The target is a morphogenetic protein from Comamonas, or possibly one domain of it: MKETGLMFKAPLVRAILEGRKTQTRRIVKGVGHDNCIQVRQPGKTKTGVFSHVMDAPKLGLCPMGQPCDRLYVREAHAHHPQFAQIAFRADGEEFEDADGFLWEPKWTPAIHMKKEDARIWLEITGVRVERLQQITDTDCWAEGAITEARPDQFSVHSVIATDGKAYLSPRGAFSSLWESTGGDWAANPWVWVIDFKTISTTGLPA

The starting design is a 79-residue minibinder: MEKKVKVTVDLKSGSVVSAEDLKEINRLAQEVLAKSEDEPIIVAEYIDKLFKIVEKVLGISKEEFDLVVDVRPADEEIN

Predicted starting complex, target first:
């Protein structure tokens, strides 16, 4: 059983905690112009082995793992200077220490979170490869990009995204989320699509 | 998901928009809405485009009218 750390920004951590986010997309690295990916590293005198990227899941090439493997969520956090207490940025704006006094956390970035400090554990339920723009409306909801769907002030049926803006379509909401995290939607890259379920929100599962 | 739009224009002059002009406004509004399947358009941007459509069709400025806009999934009645 493989256990891999995966970074999420606070709005998406909240989406996981609220049960909205059950899917995530990460760029497939090393895909050539011919849509092929290296399967085996070359030896000193040998050429590498390549396959079409669509076969990568079946070849076990996903760095995050395979079904039944676990992910732990790496998120912005802070250790209390005196108590064995961790604050998580996704939980809100004001934080109290174990004695009930207000505490101003000194945030540590997600990249520095230790595995032992992670509270959210996920189990991979599916792995596939798609072009980014093949995302469906259902998948946009599963990505946690959308908090609700309702009419706006002009009676326009829309979806409210995690940035608080109203979008005409789920794909619009997701593409904006993708770009806000530094992605290039127009590039339409190959992505790992990881389906998952949350197995713990209070630390290492039993 | 298919959506339908209904646009009504209330002229501040009190005049009534001709049926022909209103039909053209709604046709163009629907055309822009259809593009939302391929482009990330937020509601505010869509409303701005509708104001520009009305300005062009009627030859007036946005200060001379108010919009009423109703966008619903295609299988719902628009009033």

The site centres on a target loop, S155 to S158, and a short strand, K165 to Y167, that runs through L168 and S169 into a helix. At the start, the binder's second strand pairs with that loop, while the stretch around the beginning of its second helix forms backbone hydrogen bonds with target A166 and L168. All the structures and changes in binding described here are computed, not measured.

E76Q in the binder is expected to leave affinity for the target about the same. The glutamate sits in a loop near the binder's C-terminus and only grazes target H157, and the glutamine finds no lasting partner. There seems to be little at stake here, and the starting design remains the running best.

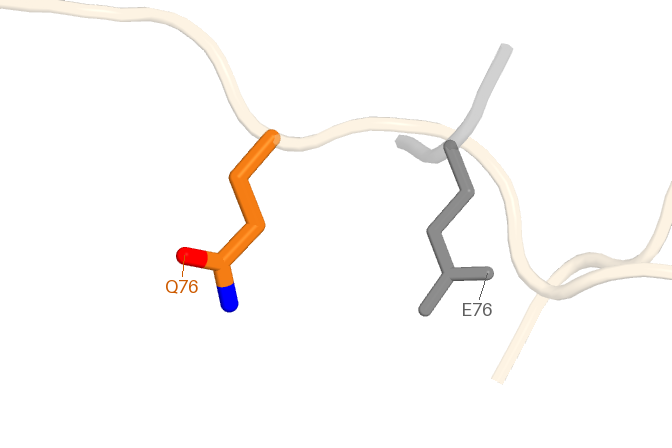
E76Q, with the old binder laid onto the new pose, the old side chain in gray and the new one in orange; target residues, blue in these close-ups, are too distant to be drawn here. In every panel, a dashed line is a polar contact in that particular model; the description keeps to bonds found in a majority of the models.

What R72Q does, according to the prediction, is leave binding as it was. This arginine on the binder's second strand rests against target H157. The glutamine cannot be placed reliably, so the contacts do not tell us why it is tolerated. R72 stays.

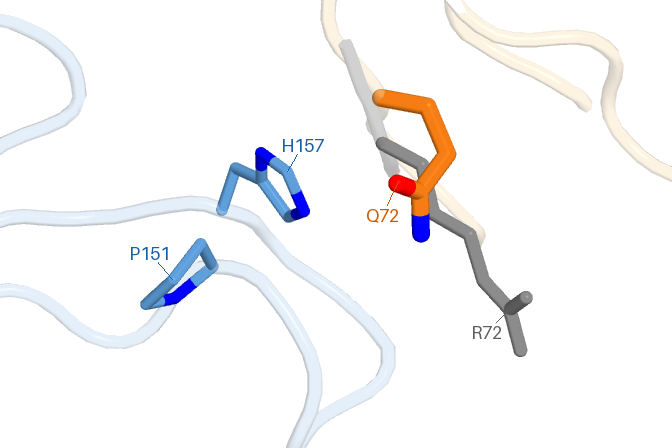
R72Q, shown with target P151 and H157.

For K3I, the call is weaker predicted binding than the running best. From the binder's first strand, the lysine hydrogen-bonds to the backbone of target H157 and L168. The mutant's pose is uncertain, but an isoleucine side chain cannot donate hydrogen bonds, which is the likely problem. The lysine is kept.

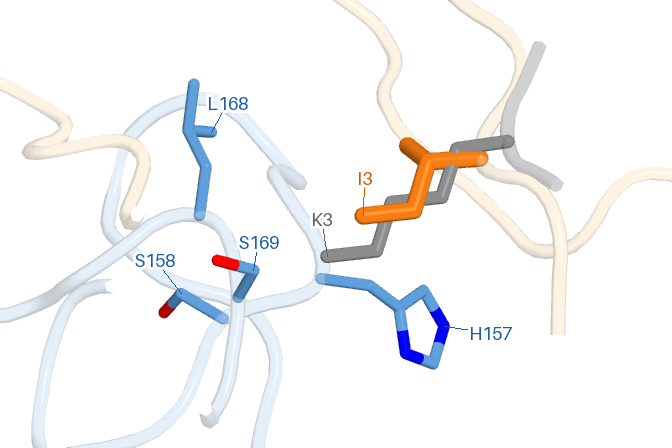
K3I, laid onto the earlier design's pose, with target H157, S158, L168 and S169.

I42T is expected to raise affinity. In the loop between the binder's helices, the isoleucine lies against target A166 and Y167, whereas the threonine meets K165 and Y167. A smaller, more polar side chain may be a better neighbour for that lysine.

The surroundings adjust too. Binder V43 picks up target Y167 and L168, binder P40 trades target G172 for S175, and binder S36 lets go of target L168 and S169. The benefit could come partly from this resettling. The mutant becomes the running best.

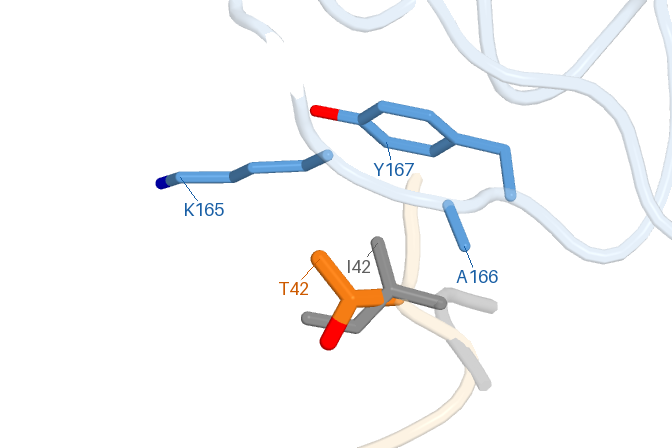
I42T beside target K165, A166 and Y167.

The predicted effect of R72Y is, basically, to reduce binding. In the current design, binder R72 forms a salt bridge with target D152, and the tyrosine has no dependable placement. Losing the charge pair may matter, but glutamine was tolerated here before I42T, so the bulky ring could also be responsible. The substitution is dropped.

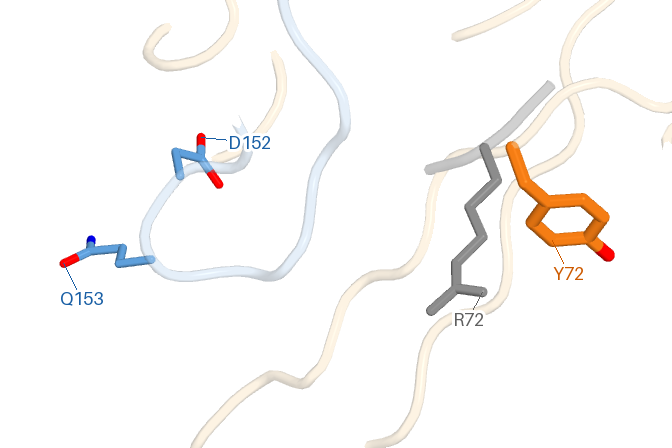
R72Y, shown with target D152 and Q153.

With D70N, modelled binding is essentially unchanged from the running best. The aspartate, on the binder's second strand, brushes target S155, and the asparagine brushes F154 and S155. Such faint contact probably leaves the charge with little to do, and D70 is retained.

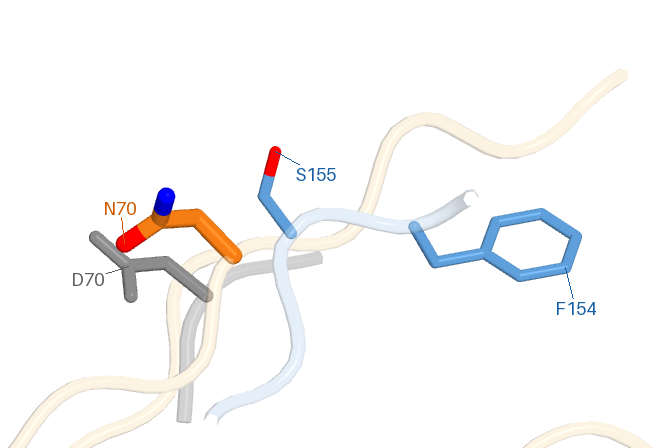
D70N beside target F154 and S155.

P73L, further along the same strand, is expected to leave affinity intact. The proline leans on target H157, while the leucine leans on V156 in a shifted pose. Binder D75 gains contacts with target V156 and H157, and the backbone of binder E37 hydrogen-bonds to target W185, but binder V43 loses target V156. Gains and losses may simply cancel. The proline stays.

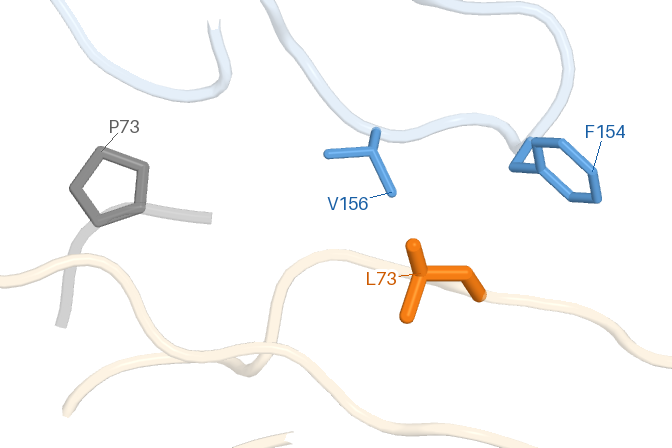
P73L with target F154 and V156, the old binder laid onto the new pose.

What I41M does in the model is leave binding where it was. The isoleucine, in the loop between the binder's helices, sits against target L168, and the methionine only skims Y167 and L168. This suggests that close packing from this side chain is dispensable. The running best does not change.

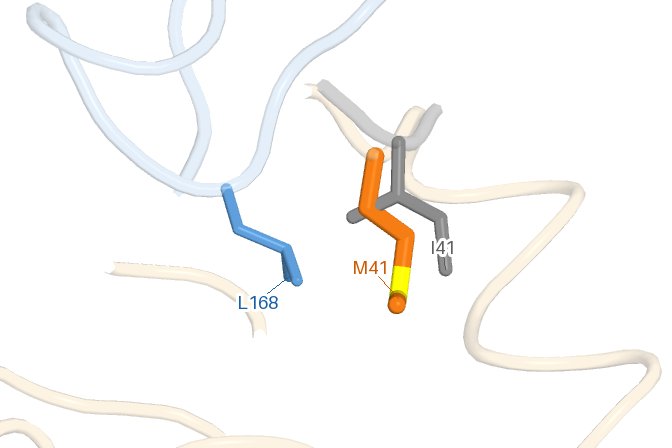
I41M beside target L168.

For I47W, the prediction is a tie with the running best. In the current design this isoleucine on the binder's second helix has no consistent contact with the target, while the larger tryptophan reaches target V156. An added contact need not bring a net benefit, and the substitution is not carried forward.

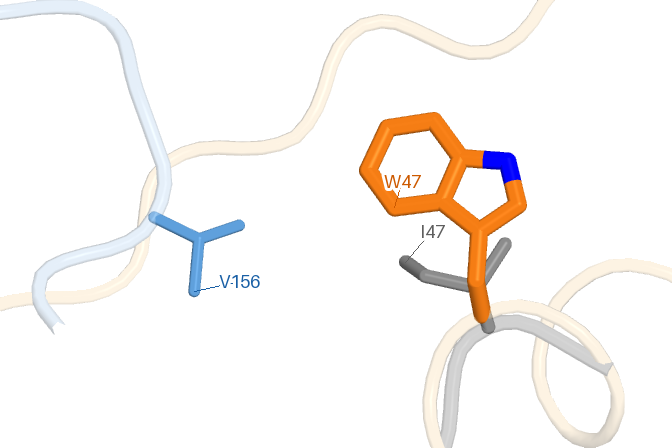
I47W, shown with target V156.

V71L is expected to lower affinity. Binder V71 makes the strand pairing, with backbone hydrogen bonds to target S155 and H157 and its side chain against V156. The leucine mutant has no trustworthy pose, so any reason is tentative. Valine branches close to the backbone and favors a strand conformation, whereas the longer leucine may loosen or crowd the pairing. V71 is kept.

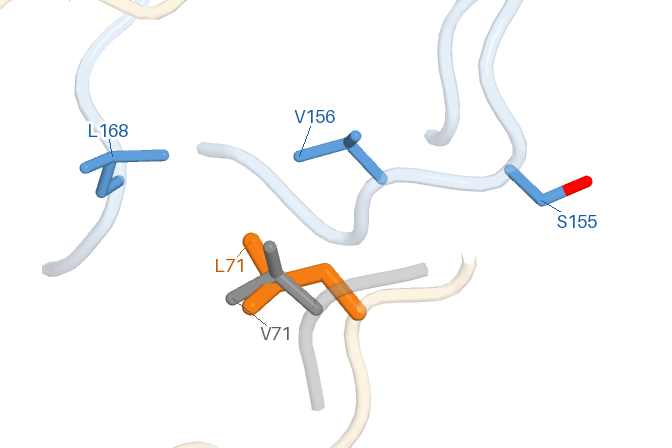
V71L among target S155, V156 and L168.

What E39Q is predicted to do is boost binding, and by a lot. The glutamate, in the loop between the binder's helices, has no stable target partner, and the glutamine makes only glancing contact with target G172, S175 and W185. Elsewhere, binder D38 and the backbone of binder E37 gain hydrogen bonds to target S169, and binder K3 settles against target H157.

The glutamine's own contacts hardly explain so large an effect. One possibility is that removing a negative charge helps the loop approach the target helix, which carries the acidic E179. This mutant, with I42T already in place, is the new running best.

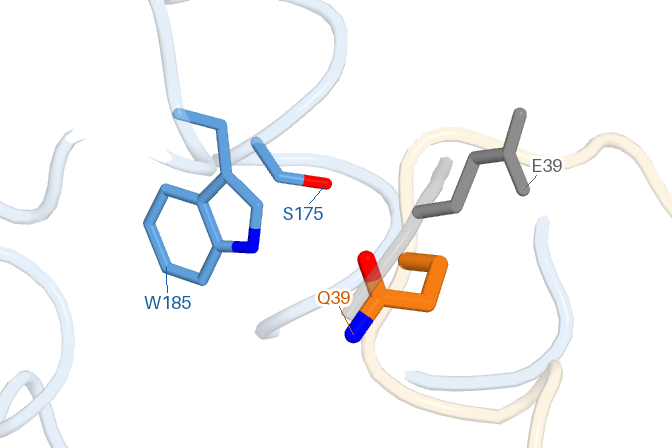
E39Q, shown with target S175 and W185.

For E37V, the call is improved predicted binding over the running best. At the end of the binder's first helix, either residue hydrogen-bonds through its backbone to target S169, but the valine also nestles against target L168. A nonpolar side chain plausibly suits that leucine better than a carboxylate does. Binder M1 also gains contact with target H157, and the substitution is carried forward.

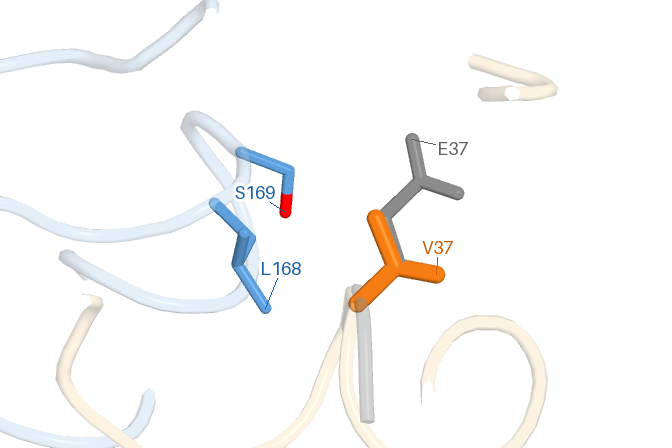
E37V beside target L168 and S169.

D38G, in the binder loop that follows, is expected to lower affinity. The aspartate hydrogen-bonds to target S169 and lies against R171, forming a salt bridge with it. Glycine offers only a backbone hydrogen bond to S169, and binder V37 and M1 lose their target contacts. Removing the side chain probably costs both a direct grip and some order in the loop. D38 stays.

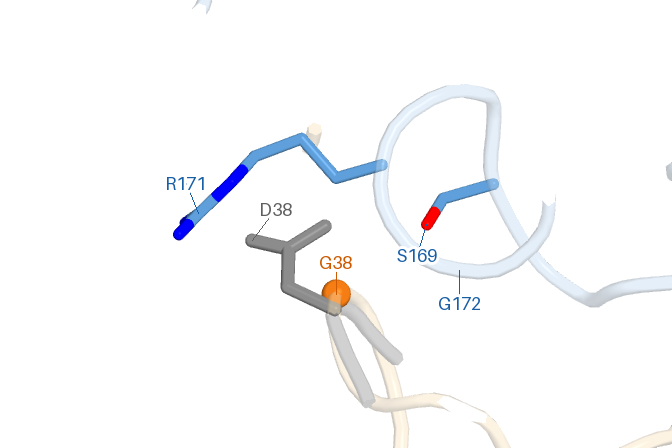
D38G with target S169, R171 and G172.

What D38N does, basically, is leave predicted binding as it was. The asparagine keeps the hydrogen bond to target S169 and still lies against R171, though the salt bridge is gone, as is binder M1's contact with target H157. Shape and hydrogen bonding therefore appear to count for more than charge here. The running best keeps its aspartate.

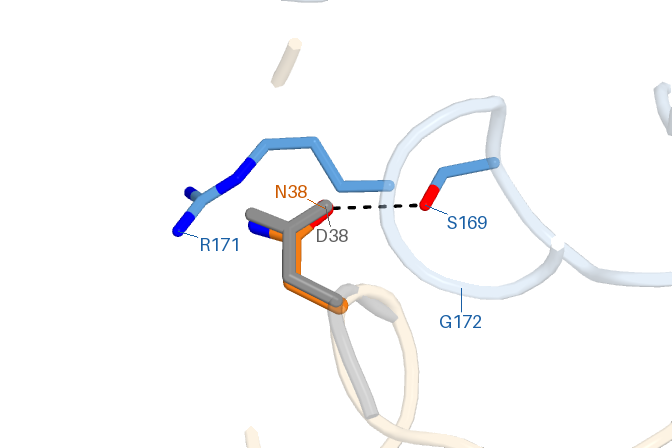
D38N with target S169, R171 and G172.

With D38V, computed binding is far weaker than for the running best. The aspartate's contacts with target S169 and R171 vanish, and the valine merely grazes W185. Binder M1 and K3 stop packing against target H157, and binder V37 comes off target L168. A branched side chain with no polar group may unseat the loop, which would explain why it fares worse than having no side chain at all. It is not adopted.

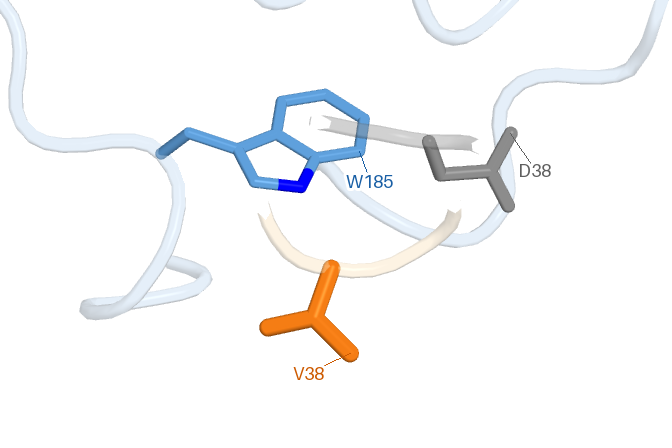
D38V with target W185, the old binder laid onto the new pose.

The best design of the series combines E37V, E39Q and I42T. Its predicted binding ranks far above the start, and its interface is modelled with confidence.

Its sequence is: MEKKVKVTVDLKSGSVVSAEDLKEINRLAQEVLAKSVDQPITVAEYIDKLFKIVEKVLGISKEEFDLVVDVRPADEEIN

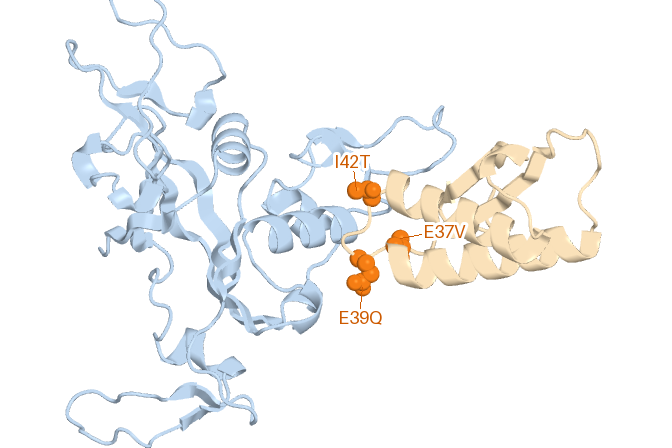
The whole final complex, with the target in pale blue, the binder in pale orange and the side chains that differ from the start as orange spheres.

The predictions favor a binder that holds this target through backbone pairing, with binder V71 bonded to target S155 and H157 and binder V43 to target A166. Binder K3 ties the two regions together through the backbone of target H157 and L168. Around target L168 they favor hydrophobic side chains, supplied by binder L33, V37, V43 and Y46.

In the binder's loop between the helices, the preference is for polar residues: aspartate or asparagine at 38 to meet target S169 and R171, neutral glutamine over glutamate at 39, and threonine over isoleucine at 42. Binder positions 41, 47, 70, 73 and 76 each tolerate the one substitution tried. The choices to avoid, on these predictions, are glutamate at 37 or 39, isoleucine at 3, leucine at 71, tyrosine at 72, and glycine or especially valine at 38.